# Mutating a nanobody against a Rieske domain-containing protein

The target is a Rieske domain-containing protein from Acidobacteriota.

Target sequence: MADFVKVADVSEVGPGSVKQITAKGKVIALCNVGGKFYALDNVCVHRGGPLSEGYLDGNKLECPWHAWQYDVHTGAVTFNPSAKVATYEVKVEGSEVLVAV

Starting nanobody, numbered sequentially along the chain: EVQLQASGGGLVQAGGSLRLSCAASGRTFDELTMAWFRQAPGKEREFVTAIGPEYDLTSYTDSVKGRFTISRDNAKNTVYLEMNSLKPEDTAVYYCATAERLGLFGLRNAERVEYWGQGTQVTVSS

Structure prediction before any mutation:
Amino acid sequence: MADFVKVADVSEVGPGSVKQITAKGKVIALCNVGGKFYALDNVCVHRGGPLSEGYLDGNKLECPWHAWQYDVHTGAVTFNPSAKVATYEVKVEGSEVLVAV
Amino acid sequence: EVQLQASGGGLVQAGGSLRLSCAASGRTFDELTMAWFRQAPGKEREFVTAIGPEYDLTSYTDSVKGRFTISRDNAKNTVYLEMNSLKPEDTAVYYCATAERLGLFGLRNAERVEYWGQGTQVTVSS
Repeated sequence: MADFVKVADVSEVGPGSVKQITAKGKVIALCNVGGKFYALDNVCVHRGGPLSEGYLDGNKLECPWHAWQYDVHTGAVTFNPSAKVATYEVKVEGSEVLVAV
Repeated sequence: EVQLQASGGGLVQAGGSLRLSCAASGRTFDELTMAWFRQAPGKEREFVTAIGPEYDLTSYTDSVKGRFTISRDNAKNTVYLEMNSLKPEDTAVYYCATAERLGLFGLRNAERVEYWGQGTQVTVSS
């Protein structure tokens, strides 16, 4: 059963930014896309690169190692949707960002 | 360390074509995202195009889409820029560029570039 865990204040992750967070031992890339938050597992399926160190373009997050791109809604690799990372539900309560883990 | 050498510039009439080459030396070329930037007189360097190390992932600035094609030959450690339908506004010094651990989105910002090649002048006359 997943529980919501506070991982950040809204102010810590500006629009268009990505931040690494850890919740219950899971390392997660927390993305702010136009004020809406998305959470993806941080480990690129290609060779394990850290997605949180990449850049966003709209709803796509790019791994910095080999430029693999992920749809933040689904966690799927854009050019090969059968490859994906886990996603986590995110909610905002007041100024707090919470992730279900 | 990566060293980059761009070549292939010249004077061409509007509507013409040129092919630029950028030879890279050093290790790990086949893991690098490679980019072209250009600088017109009195302007800052601007992103033109980039190509990722795998899966033909490319990015182009809007003004060159459909006219310019970036490609790479990993066996020769070389990236190419094929420029067709050239316009006077394409006149600029063209630079190849890269950085370790940056993809297509990150490399769009010139301030994140770690390694610049020498420029090659492209002049398009009307």

All structures and binding effects described here are computed, and only experiments could confirm them.

## 1. R101→H

The first variant changed R101 in the binder's CDR3, which rested against W65 in a target loop. Predicted binding was essentially unchanged, and the parent sequence was kept. Histidine also lay against W65, suggesting that either flat group, guanidinium or imidazole, can cover the tryptophan.

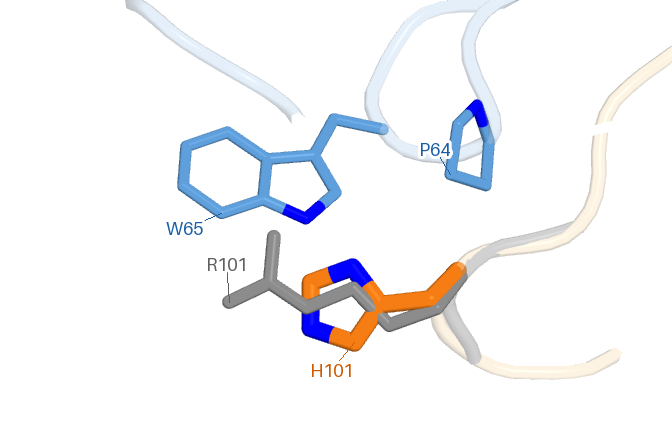
R101→H beside target P64 and W65, with the old side chain gray, the new one orange and target residues blue. These views use one predicted model apiece and draw its polar contacts as dashes; the text counts only contacts that most of the models share.

## 2. G52→S + D56→I

Neither of these binder CDR2 residues had a stable contact with the target. Together, the mutations were predicted to strengthen binding, and the variant became the parent sequence.

S52 only grazed target H66 and A67, I56 made no lasting contact, and binder E54 lost its hydrogen bond to target W68. These contacts do not explain the gain, and neither mutation can be credited alone.

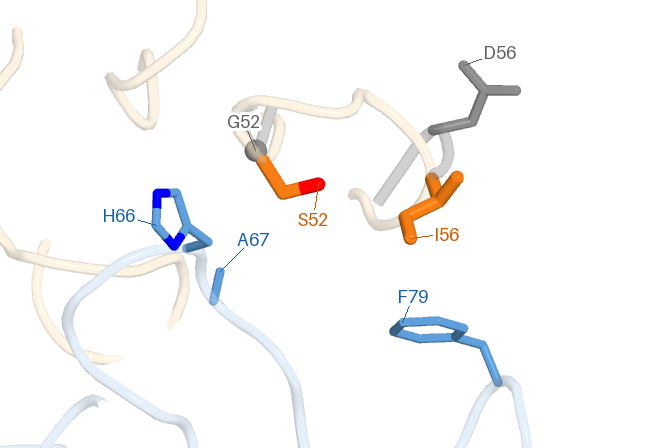
G52→S + D56→I with target H66, A67 and F79.

## 3. E31→S + R101→S

Binder E31, in CDR1, lay against target H66, while R101 covered the neighboring target W65. With serine at both positions, predicted binding was reduced, and the pair was dropped.

S31 just brushed target W65 and H66, and S101 did the same to P64 and W65. The serines were probably too short to cover these rings, though their separate costs are unknown.

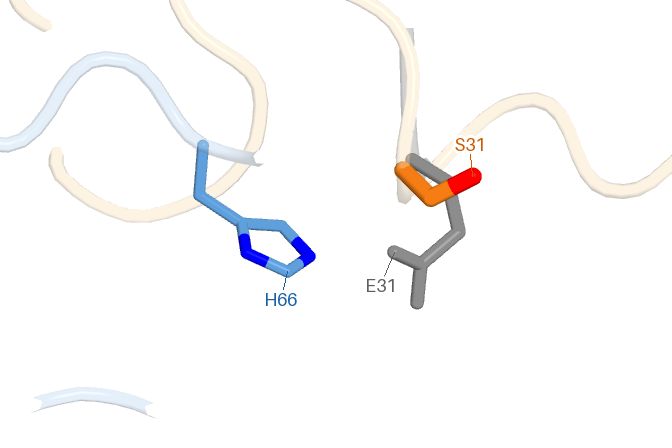
The E31→S mutation with target H66.

## 4. E31→D

This mutation shortened the binder side chain lying against target H66 while keeping its charge. It made no appreciable difference to predicted binding, so the parent sequence stood. D31 formed a hydrogen bond to H66, and the histidine appeared to accept an acid of either length.

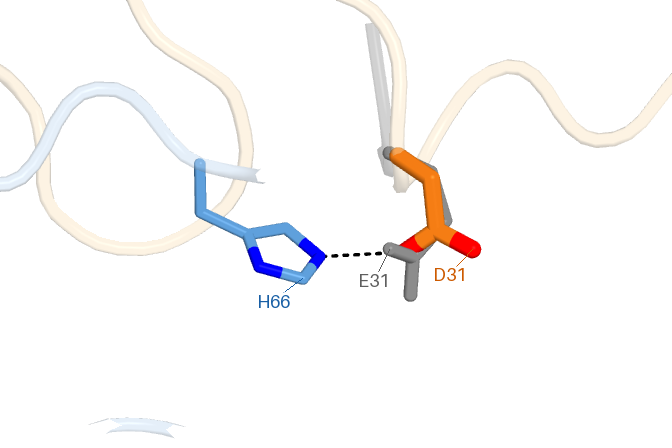
E31→D next to target H66.

## 5. F105→R

In the binder's CDR3, F105 spread across target strand residues Y55, L56, D57, K60, E62 and Q69, and its backbone hydrogen-bonded to E62. Arginine was predicted to weaken binding severely and was rejected.

The variant could not be placed reliably on the target, so its contacts are unknown. Despite the nearby acids, a flexible, charged side chain was probably a poor substitute for a broad hydrophobic ring.

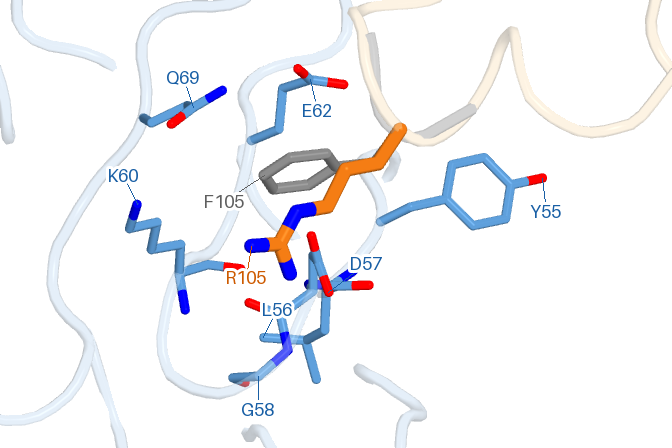
F105→R with target Y55, L56, D57, K60, E62 and Q69, the variant superposed on the earlier design's pose.

## 6. E31→F + I56→T

Binder E31 touched target H66, whereas binder I56 had no persistent partner. Predicted binding was sharply reduced, and both mutations were discarded.

F31 only skimmed target W65 and H66, and T56 stayed out of steady contact. A bulky ring may suit the histidine less well than an acid does, but the change at position 56 could also have contributed.

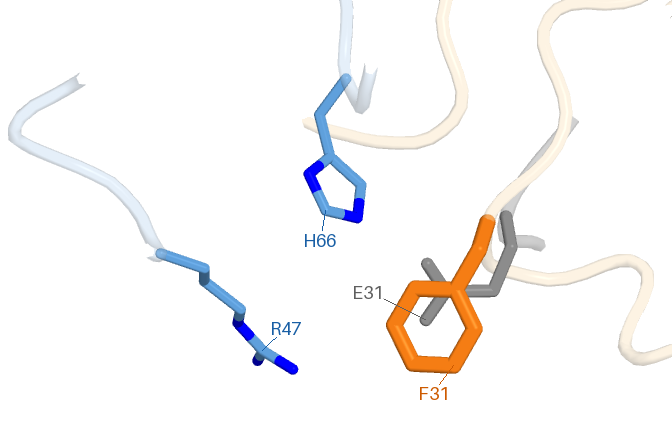
The E31→F mutation with target R47 and H66.

## 7. L102→I

L102, in the binder's CDR3, leaned on target Y55 and shared a backbone-to-backbone hydrogen bond with target P64. Predicted binding improved with isoleucine, which entered the parent sequence.

I102 kept the backbone bond but gave up the tyrosine contact, and binder E54 gained a salt bridge to target R47. Branching closer to the backbone may have restrained CDR3 and slightly shifted how the nanobody sat.

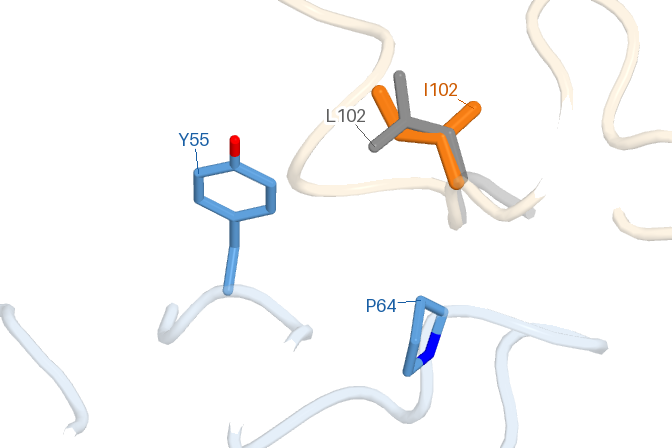
L102→I with target Y55 and P64.

## 8. F105→L

Here leucine replaced the binder ring that spanned the target strands from Y55 to Q69. The prediction was for much weaker binding, and phenylalanine stayed.

L105 still reached target Y55, E62 and Q69 and kept the backbone bond to E62, but it lost L56, D57 and K60. Binder R112 also lost its hydrogen bond to target Y55, and a new backbone bond from binder G106 to target E62 did not compensate. Considering arginine as well, the site seems to need the breadth of the ring, with hydrophobicity alone being insufficient.

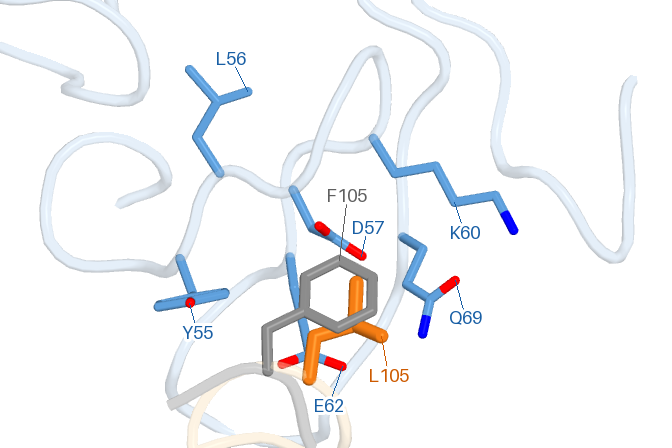
F105→L among target Y55, L56, D57, K60, E62 and Q69.

## 9. E54→S + L104→H

In the binder's CDR2, E54 hydrogen-bonded to target H46, formed the salt bridge with R47 and lay against H66. Binder L104, in CDR3, made a backbone hydrogen bond to target E62. The double mutation greatly reduced predicted binding and was not retained.

No dependable binding pose emerged. Serine lacks the charge and reach of glutamate, which offers a plausible explanation, but histidine could equally have disturbed CDR3.

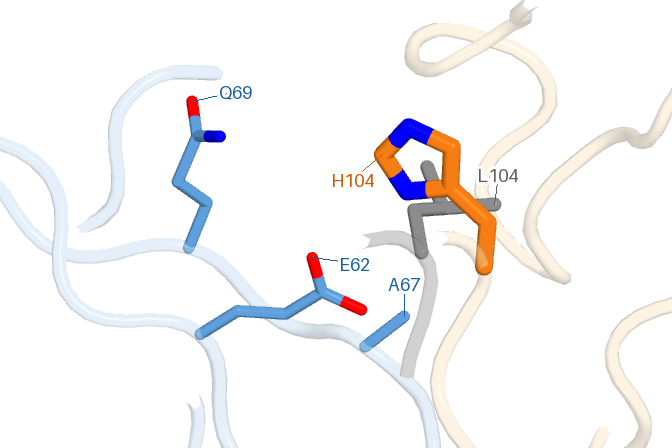
The L104→H mutation with target E62, A67 and Q69.

## 10. Y55→F

The binder's own Y55, in CDR2, rested on target F79. Removing its hydroxyl left predicted binding about the same, and the parent sequence was unchanged. F55 had no stable contact with the target, so the tyrosine's contact with F79 was apparently worth little.

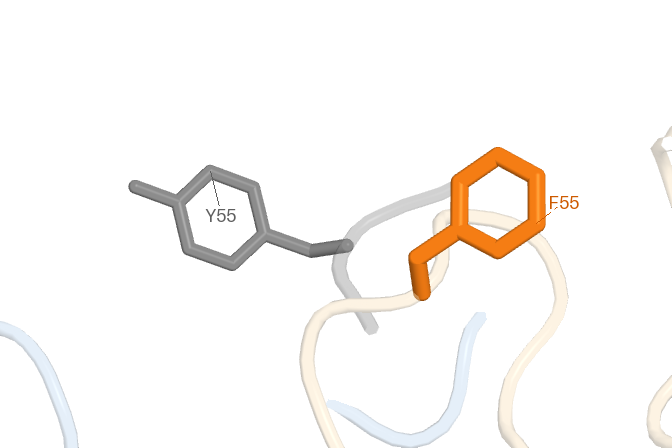
Y55→F with the old binder superposed on the new pose and no target residue near enough to be drawn.

## 11. Y55→A

Alanine removed the whole ring with which binder Y55 met target F79. This was predicted to strengthen binding, and the variant became the parent sequence.

A55 itself made no steady contact, but binder I56 now settled against target F79. Binder E54 regained its hydrogen bond to target W68 while losing the salt bridge to R47. Since phenylalanine had brought no gain, shedding the ring's bulk may have let CDR2 seat its other residues better.

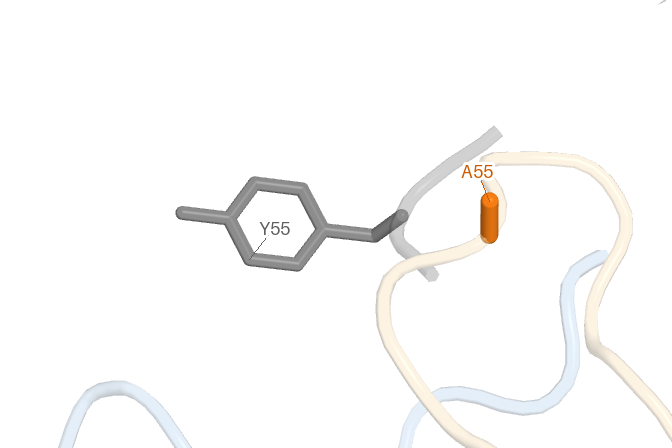
Y55→A with the old binder overlaid on the new pose and no target residue within drawing range.

## 12. T33→F

T33, in the binder's CDR1, made only glancing contact with target A67. Predicted binding fell steeply with phenylalanine, so threonine was kept.

F33 pressed against target P64, W65, H66 and A67, and binder E54, L57 and L104 picked up contacts with H66 or A67. However, binder E31 lost its hydrogen bond to target H66, and E54 lost those to H46 and W68. The ring probably acted as a wedge, adding surface contact at the expense of well-placed polar bonds.

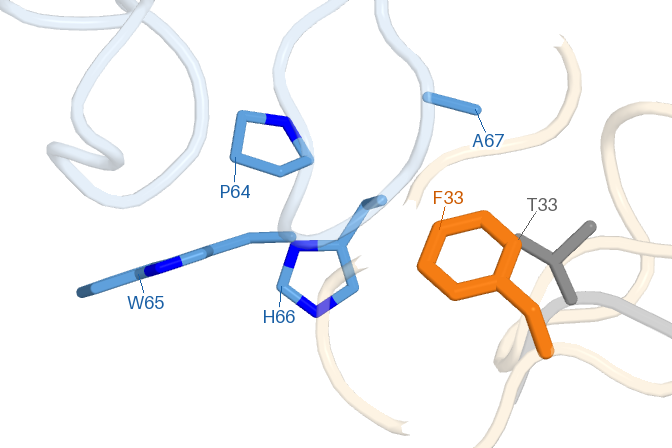
T33→F beside target P64, W65, H66 and A67.

## 13. L57→K

Binder L57, in CDR2, nestled against target Q69 and F79. Lysine was predicted to weaken binding drastically and was not carried forward.

The resulting pose was too uncertain to interpret. Most likely, a charged amine was costly to bury where leucine had offered a nonpolar surface to the F79 ring.

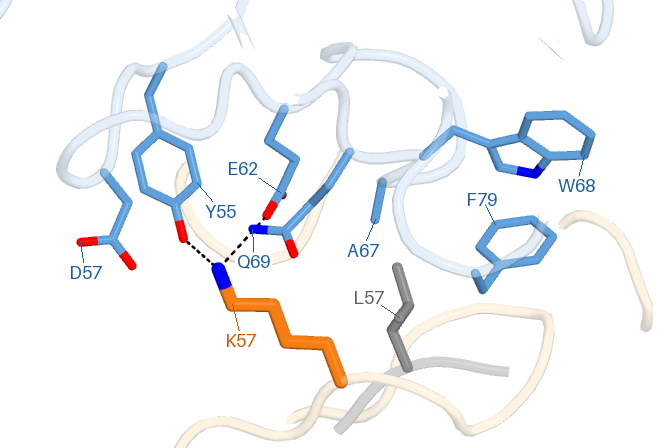
L57→K with surrounding target residues, including A67, W68, Q69 and F79.

## 14. R101→H

This mutation returned in the updated parent sequence, where binder R101 still lay on target W65. Once again, predicted binding was effectively unchanged, and arginine stayed. H101 preserved the W65 contact, supporting the idea that covering the ring matters more than carrying a full positive charge.

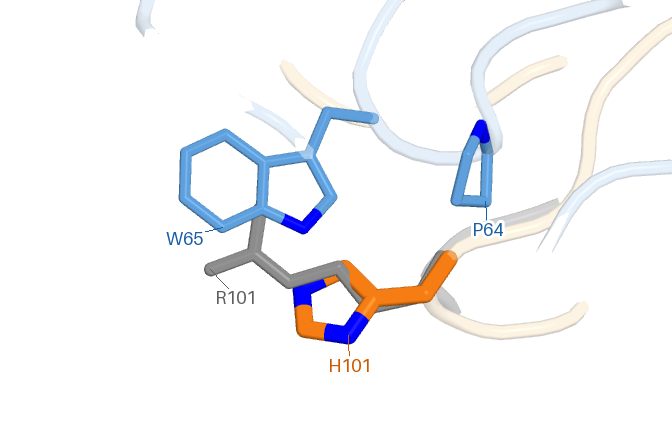
R101→H in the updated parent sequence, with target P64 and W65.

## 15. R101→G

Glycine removed the binder side chain over target W65 altogether. Predicted binding was reduced, and the variant was set aside.

G101 lost W65 and barely reached target P64. This fitted the results with histidine and serine, pointing to a need for a side chain large enough to cover the tryptophan, although glycine may also have loosened the loop.

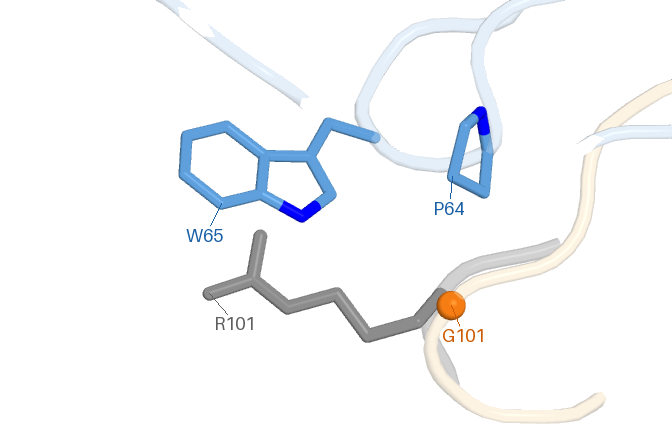
R101→G near target P64 and W65.

## 16. R112→W

R112, in the binder's CDR3, both lay against target Y55 and hydrogen-bonded to it. Tryptophan was predicted to weaken binding and was rejected.

W112 made only slight contact with the tyrosine, and the hydrogen bond was gone. The rigid indole probably could not follow the path taken by the long, flexible arginine.

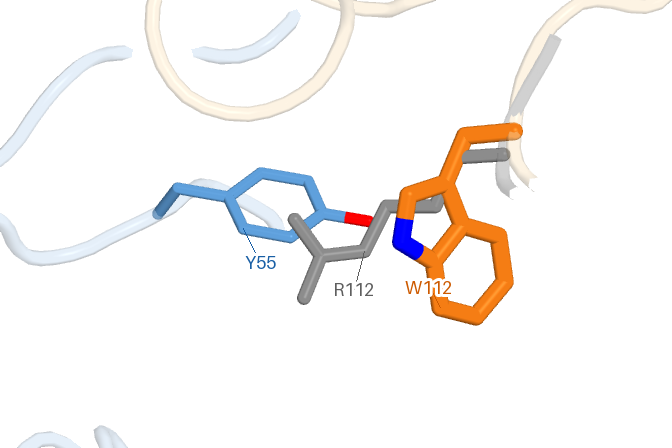
R112→W next to target Y55.

## What this target wants from a binder

The best design carried G52→S + Y55→A + D56→I + L102→I. Its predicted binding was greatly improved over the starting nanobody, and its interface was modelled with confidence.

Final sequence: EVQLQASGGGLVQAGGSLRLSCAASGRTFDELTMAWFRQAPGKEREFVTAISPEAILTSYTDSVKGRFTISRDNAKNTVYLEMNSLKPEDTAVYYCATAERIGLFGLRNAERVEYWGQGTQVTVSS

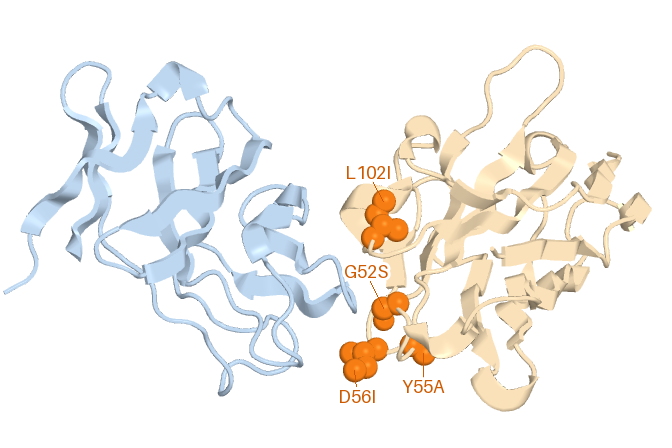
The final complex, with the target pale blue, the binder pale orange and side chains that differ from the start shown as orange spheres.

In CDR3, the predictions favor a broad aromatic ring, F105, across the target strands, with backbone hydrogen bonds from binder 104 and 105 to target E62 and from I102 to target P64. Binder position 101 needs enough side chain to cover target W65, and arginine or histidine will do. Arginine is preferred to tryptophan at binder 112, against target Y55. Binder R108 forms a salt bridge with target D57, though it was never mutated.

In CDR1 and CDR2, the favored arrangement places an acid at binder 31 and P53 beside target H66, with binder E54 hydrogen-bonded to target H46 and W68. Binder I56 and L57 present nonpolar side chains to target F79, and binder position 55 does best when small.

The predictions argue against replacing binder F105 with leucine or arginine, putting lysine at 57, stripping the side chain from 101, or forcing a bulky ring into 33. Extra contact appears to be a poor trade when it displaces the hydrogen bonds to target H46, H66 and W68.